# Designing a minibinder for a Caenorhabditis SKP1 component dimerisation domain-containing protein

Target sequence: MMKCEVPLLFLDKKEPFVLTNKEIVKAIPILVKSMECLGDDWETKDTVLSDSIEIKFPQWAGEFLFDHILQYSMPTGNEKPTVENFADANAKTLDELKVILELSNFFQCTEFMSCISFVVAKKLEVTSMEEISKFFGMPLDKDGKYFTEADGWIHPPLVVFQGENKP

Starting binder sequence: SLFSSESERFVVILLVILHQFIIKLLSDKNIKSNSDKIEKIKFILSSIAKYDPELKKTASQIAYLLENDKDPDEILEKLKKIFKEFGI

This is the structural model for those sequences.
Amino acid sequence: MMKCEVPLLFLDKKEPFVLTNKEIVKAIPILVKSMECLGDDWETKDTVLSDSIEIKFPQWAGEFLFDHILQYSMPTGNEKPTVENFADANAKTLDELKVILELSNFFQCTEFMSCISFVVAKKLEVTSMEEISKFFGMPLDKDGKYFTEADGWIHPPLVVFQGENKP
Amino acid sequence: SLFSSESERFVVILLVILHQFIIKLLSDKNIKSNSDKIEKIKFILSSIAKYDPELKKTASQIAYLLENDKDPDEILEKLKKIFKEFGI
Repeated sequence: MMKCEVPLLFLDKKEPFVLTNKEIVKAIPILVKSMECLGDDWETKDTVLSDSIEIKFPQWAGEFLFDHILQYSMPTGNEKPTVENFADANAKTLDELKVILELSNFFQCTEFMSCISFVVAKKLEVTSMEEISKFFGMPLDKDGKYFTEADGWIHPPLVVFQGENKP
Repeated sequence: SLFSSESERFVVILLVILHQFIIKLLSDKNIKSNSDKIEKIKFILSSIAKYDPELKKTASQIAYLLENDKDPDEILEKLKKIFKEFGI
């Protein structure tokens, strides 16, 4: 069995978390790019980094991602996802899921991001606009209106859309 | 660089959540009965455009198409174009 030792220094820890599962490393595009410094054949040999990779996220989020990255996938074909497909993610708070999403984007794990974003969207469906505003860190419009001239938005005139539809 | 800018990473998060909202909305039989969900989508679109002014026109077009119950394929095509620019 080939060795795998990828040390990750998380924001809240003084000691590296050593990732030892090569299949998890292979599933994380940012880590794959780092492994290419070991050569094009890095997958068939020992994967050992001497220097830690700095991860500006808490270790618990990394551990959540490592625990689920190989199992979480969006259903294929005509199947629809449900929150039961992602029960451990659904048990997280919106604040925790935001951290996991940000880490997933940093790692470029696009399909994992889709799974987490599905859970976030499901939670936001029943969340007040005031809480959604806090979740995104964006202010609400006092009137609840968006895309107005007061906001500096320019709405295309209807004739532009009609021209696009003229065969 | 190996990593996106903080602003670009935030826009990507807004986009993936927006995508899930729109997929779910367009799978429903009665889009007009989802006014609460449409308001949330418009808020997300507004947030994207404030963070990335180059997306302002496209976000406005998506919001307009949603408000006027227009072609869902056109909405999805505009989203796919944006996603391509962000590599998602």

Every structure and every verdict on binding here comes from computation, not measurement.

## 1. F21D

What is the expected effect of F21D on binding? It is expected to diminish binding greatly, so the starting design stays. Phe21, in the binder's first helix, rests against the target's Ala121, Leu124 and Glu125. With aspartate, no reliable bound arrangement emerges. The substitution removes a large nonpolar ring and would put a negative charge near Glu125, and either change could explain the loss.

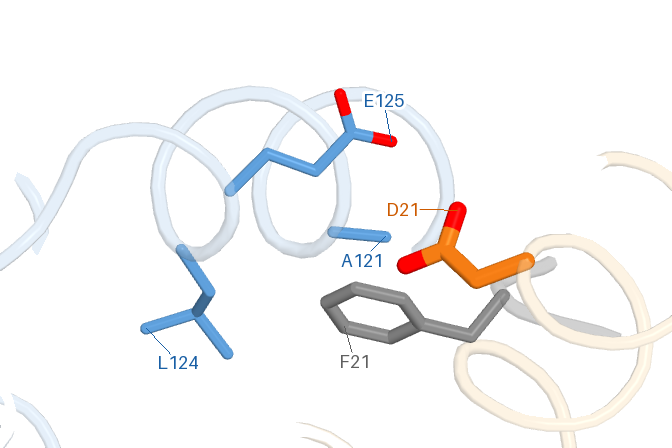
F21D near the target's Ala121, Leu124 and Glu125, with the old side chain gray, the new one orange and target residues blue. Throughout, dashed lines are the polar contacts of just the one model drawn; a bond that most other predictions lack is treated as absent in the text.

## 2. Q61M

Does Q61M cost us anything in binding? Yes, binding is predicted to weaken, and the mutant is set aside. Gln61, in the binder's third helix, lies against the target's Pro156, while methionine meets Val160 and Phe161 instead. Those look like suitable nonpolar partners, so the contacts do not explain the loss.

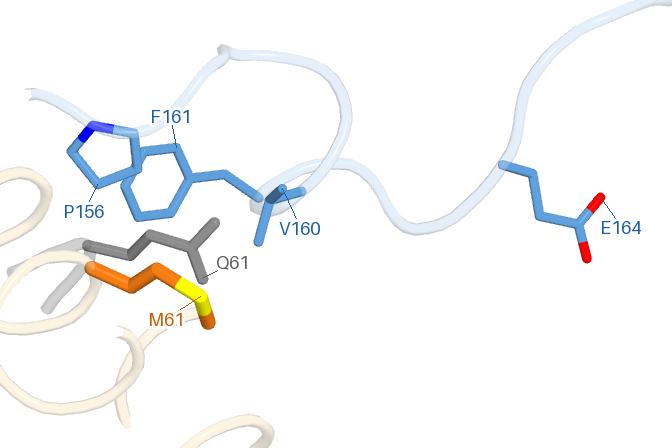
Q61M with the target's Pro156, Val160 and Phe161.

## 3. K56R

True or false: the K56R mutant and the best design so far bind about equally? False; the mutant is predicted to bind worse and is dropped. Lys56, also in the binder's third helix, leans on the target's Trp153. Arginine gives up that contact and forms a hydrogen bond to the backbone of Asp151. A polar bond that competes with water may be a poor exchange for covering an aromatic ring.

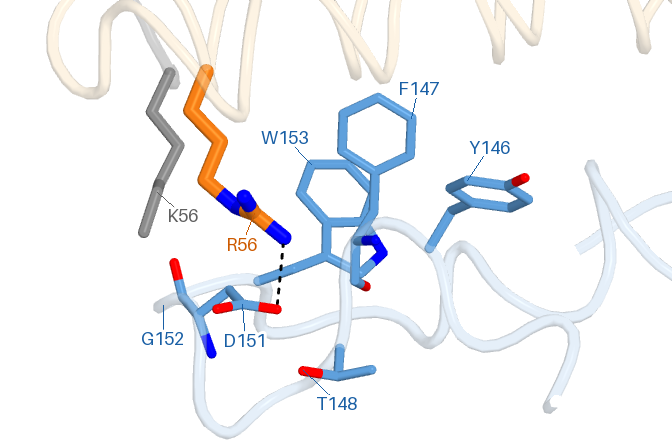
K56R with the target's Asp151 and Trp153.

## 4. Q20E

Following Q20E, how does the binder compare with the best design so far? It is predicted to bind far worse, so glutamine stays. Gln20, in the binder's first helix, sits against the target's Ser117 and Phe118. Glutamate keeps both contacts, although the binder's Ile17 loses touch with the target's Phe135. Since the two side chains are nearly the same shape, the likely problem is the negative charge, which is costly to shield from water.

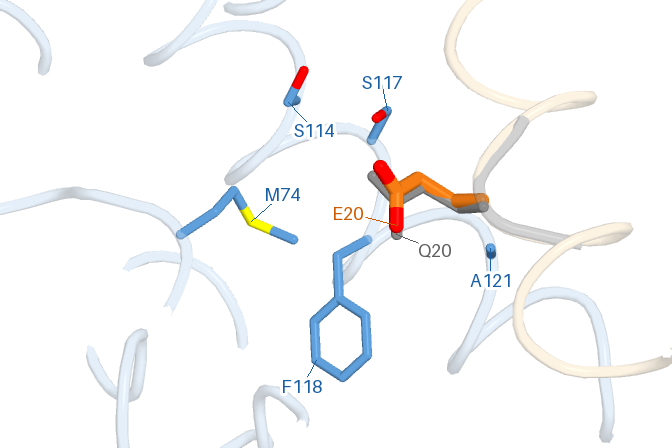
Q20E with the target's Ser117 and Phe118.

## 5. Y64W

What should we expect Y64W to do to binding? It is expected to diminish binding, and is not kept. Tyr64, in the binder's third helix, touches the target's His155 and Phe161. Tryptophan holds on to Phe161 but trades His155 for Trp153. The larger ring system may fit this surface less well, though the contacts alone give no clear cause.

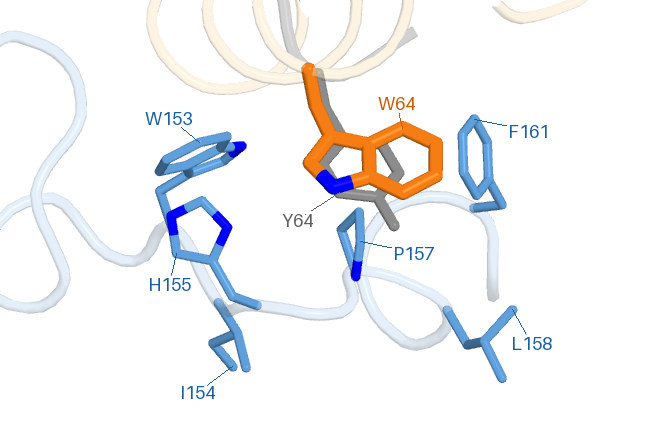
Y64W with the target's Trp153, His155 and Phe161.

## 6. E39R

Is there a price in binding for E39R? Yes, some binding is predicted to be lost, so glutamate remains. Glu39, in the binder's second helix, rests on the target's Met129. Arginine only grazes Met129, Gly144 and Tyr146. Looser packing could account for the result, but the substitution also reverses the charge, and the two effects cannot be separated here.

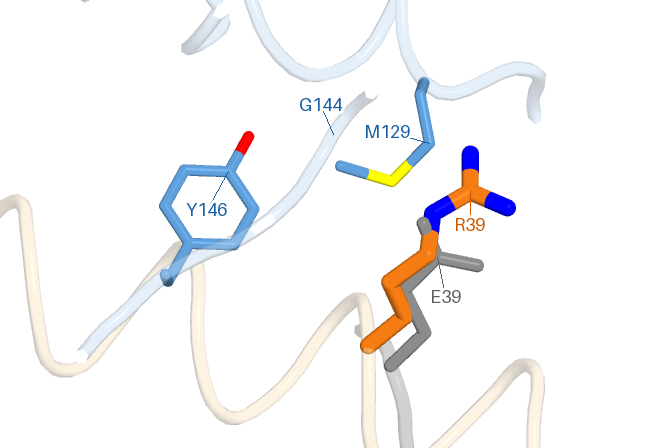
E39R with the target's Met129, Gly144 and Tyr146.

## 7. F43Y

Is it true that the F43Y mutant binds about as well as the best design so far? True, the two are predicted to bind about equally, and phenylalanine stays. Phe43, in the binder's second helix, nestles among the target's Met129, Ile132, Ser133, Phe136, Met138, Leu140 and Tyr146. Tyrosine keeps all these neighbors and adds a hydrogen bond to the backbone of Met138, while the binder's Tyr51 loses contact with that methionine. This largely hydrophobic pocket seems to accept a hydroxyl without rewarding it.

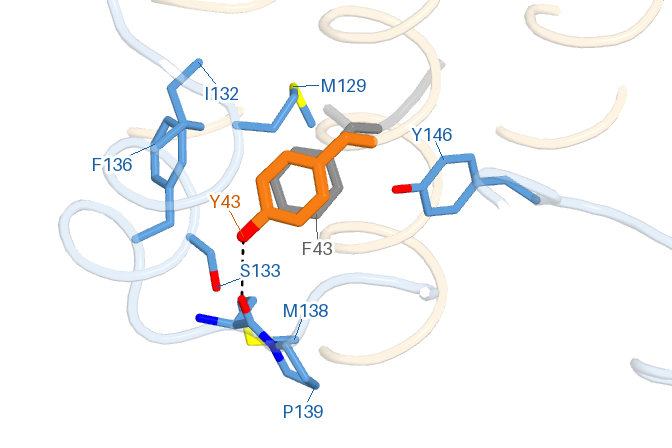
F43Y with the target's Met129, Ile132, Phe136, Met138 and Tyr146.

## 8. F43Q

How does the binder fare against the best design so far after F43Q? It is predicted to bind far worse, and the substitution is discarded. With glutamine in place of the ring that fills the pocket around the target's Ile132 and Phe136, the binder finds no dependable placement. Together with the tolerated tyrosine, this suggests that the pocket needs a large, mostly nonpolar side chain, which a flexible amide cannot replace.

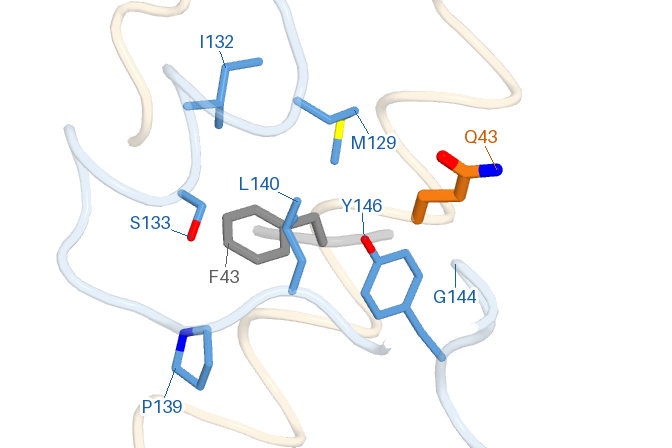
F43Q, with the mutant laid onto the earlier design's pose, near the target's Met129, Ile132, Leu140 and Tyr146.

## 9. S47R

In short, what effect is S47R expected to have? It is expected to diminish binding sharply, so serine is retained. Ser47, in the binder's second helix, touches the target's Met138. Arginine keeps that contact and adds a hydrogen bond to the backbone of Gly137, and the binder's Lys78 gains a salt bridge with the target's Glu164. However, the binder's Lys42 and Tyr51 come away from the target's Tyr146 and Met138, respectively. The long, charged side chain may disturb how this helix sits against the target's loop.

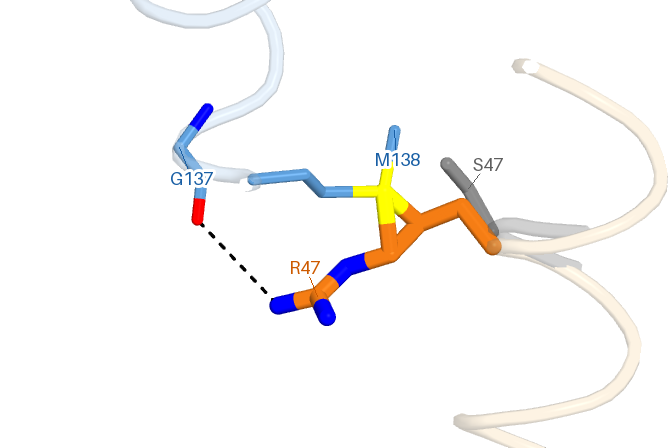
S47R with the target's Gly137 and Met138.

## 10. K24R

Does K24R sacrifice any binding? No, it is predicted to gain binding, and this mutant becomes the best design so far. Lys24, in the binder's first helix, forms a salt bridge with the target's Glu125 but also lies near the positive Lys122. Arginine leaves both and settles against Pro81 and Phe118. Its broad, flat end suits packing against rings, which, with less charge repulsion, may outweigh the lost salt bridge.

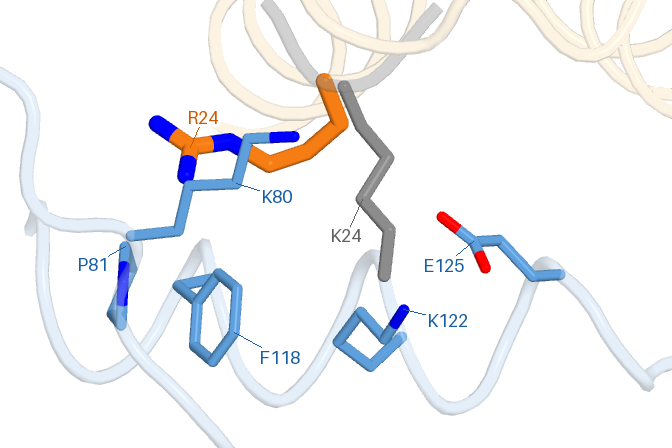
K24R with the target's Pro81, Phe118, Lys122 and Glu125.

## 11. V12I

True or false: the V12I mutant and the best design so far, now carrying Arg24, bind about equally? True, their predicted binding is about equal, so valine stays. Val12, in the binder's first helix, touches the target's Asn105, and isoleucine does the same. The extra carbon finds no new partner, which probably explains why little changes.

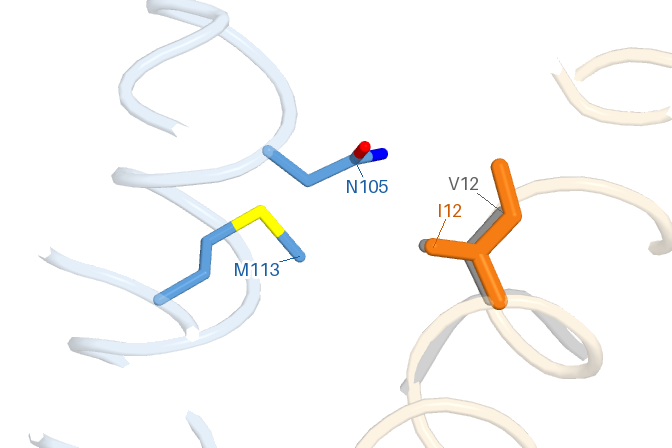
V12I with the target's Asn105 and Met113.

## 12. V16F

Following V16F, how does binding compare with that of the best design so far? It is predicted to be better, and Phe16 is carried forward with Arg24. Val16, in the binder's first helix, contacts the target's Met113 and Ser117. Phenylalanine keeps Met113 and reaches Thr110 in place of Ser117, plausibly covering more nonpolar surface along this target helix. The binder's Arg24 also shifts, leaving the target's Pro81 to form a salt bridge with Glu125 and lie against the like-charged Lys122, so the effect may not be purely local.

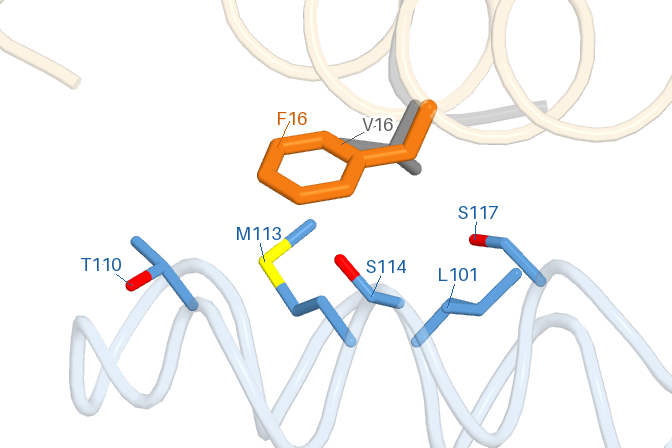
V16F with the target's Thr110, Met113 and Ser117.

## 13. F3M

What is F3M expected to do to binding? It is expected to have essentially no effect, and is not adopted. Phe3 sits near the beginning of the binder's first helix, where neither it nor methionine makes lasting contact with the target. Elsewhere, the backbone of the binder's Arg9 gains a hydrogen bond to the target's Asn105, and the binder's Lys56 meets the target's Asp151. The binder's Glu39 loses contact with the target's Tyr146. These shifts bring no clear net change.

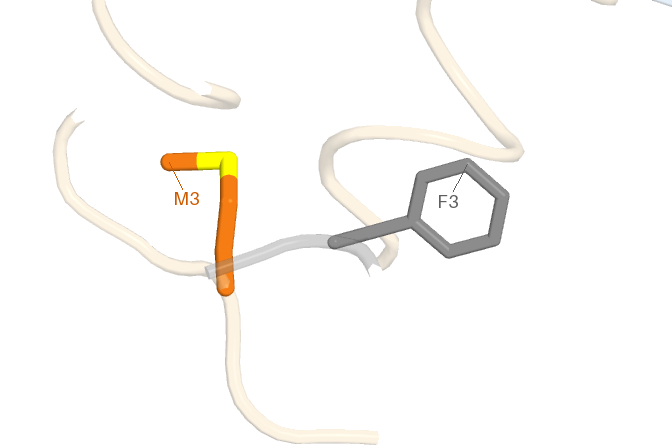
F3M, with the old binder laid onto the new pose and no target residue close enough to be drawn.

## 14. F3I

Does F3I cost us any binding? No, predicted binding holds about level, and the best design so far keeps Phe3. Isoleucine, like phenylalanine, has no steady partner on the target here. Aromatic, unbranched and branched nonpolar side chains all perform alike, as would be expected for a position outside the interface.

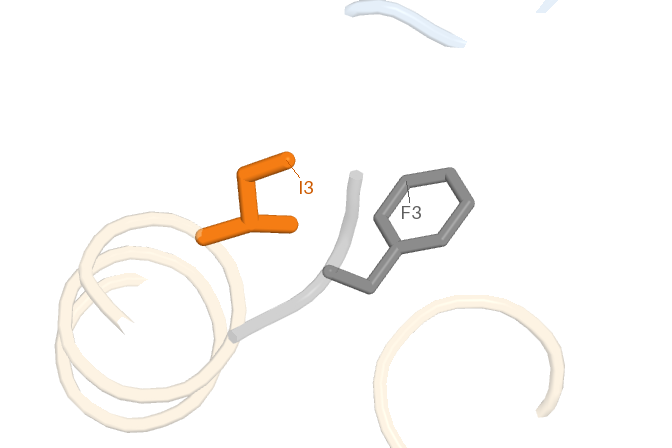
F3I, with the old binder laid onto the new pose and no target residue near enough to appear.

## 15. Y51I

Is it true that the Y51I mutant and the best design so far bind about equally? False; the mutant is predicted to bind better, so Ile51 joins Phe16 and Arg24. Tyr51, in the binder's second helix, rests on the target's Met138 and forms a hydrogen bond to the backbone of Phe136. Isoleucine keeps only the Met138 contact, and a compact nonpolar side chain may suit that methionine better. Meanwhile, the binder's Arg24 returns to the target's Pro81 and moves away from Lys122, which may also help, and the binder's Phe10 loses contact with the target's Lys98.

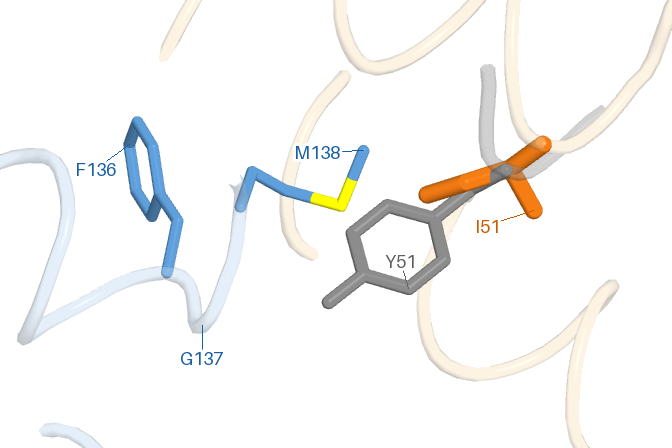
Y51I with the target's Phe136, Gly137 and Met138.

## 16. Q20D

After Q20D, how does the binder compare with the best design so far? It is predicted to bind far worse, and glutamine is kept. The binder's Gln20 lies against the target's Ser117 and Phe118. Aspartate forms hydrogen bonds to Ser117 and the backbone of Phe118, and touches Phe118 and Ala121. The binder's Ile17 loses the target's Leu101, while Arg24 trades the target's Pro81 and Phe118 for Ala121, Lys122 and a salt bridge with Glu125. Both acids fare badly at this position, suggesting that negative charge costs more than new polar bonds repay.

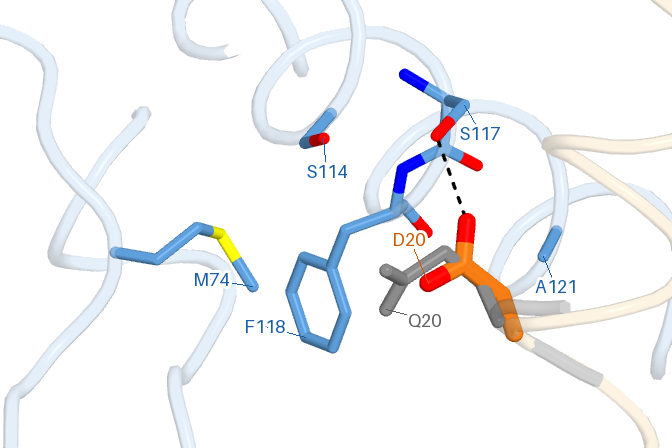
Q20D with the target's Ser117, Phe118 and Ala121.

## The final design

The best design overall carries V16F, K24R and Y51I. It is predicted to bind far better than the starting design, and its interface is modelled with confidence.

Final binder sequence: SLFSSESERFVVILLFILHQFIIRLLSDKNIKSNSDKIEKIKFILSSIAKIDPELKKTASQIAYLLENDKDPDEILEKLKKIFKEFGI

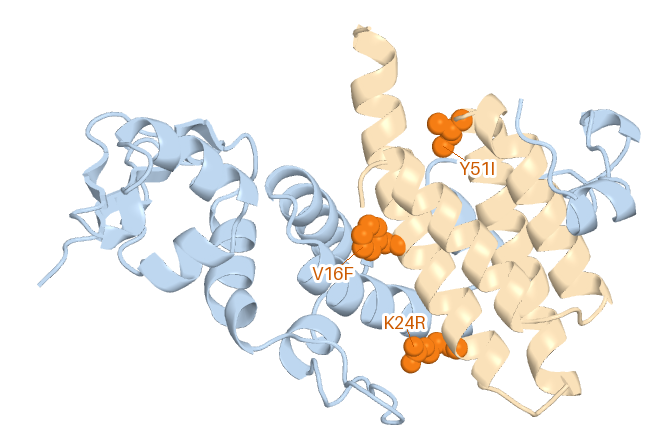
The whole final complex, with the target pale blue, the binder pale orange and side chains that differ from the start as orange spheres.

## What this target wants from a binder

The predictions favor a hydrophobic core supplied by the binder's first two helices. Keep Phe21 against the target's Ala121 and Leu124, and an aromatic ring, phenylalanine or tyrosine, at binder position 43 in the pocket around the target's Ile132 and Phe136. The binder's Phe10, Ile13, Leu14, Ile17 and Ile44 extend this core, while its Lys37 and Lys40 make polar bonds around the target's Glu125, though none of these is tested by substitution.

Around the core, the predictions favor the binder's Phe16 against the target's Thr110 and Met113, Arg24 against Pro81 and Phe118, and Ile51 against Met138. They also favor a neutral glutamine at binder position 20 and a small serine at 47. The binder's Glu39, Lys56, Gln61 and Tyr64 each outperform the alternative tried, while positions 3 and 12 tolerate the nonpolar swaps tried.

Above all, the predictions argue against acids at binder positions 20 and 21, glutamine at 43 and arginine at 47. An added hydrogen bond is not enough to justify a substitution here, and well-fitted packing appears to be the better guide.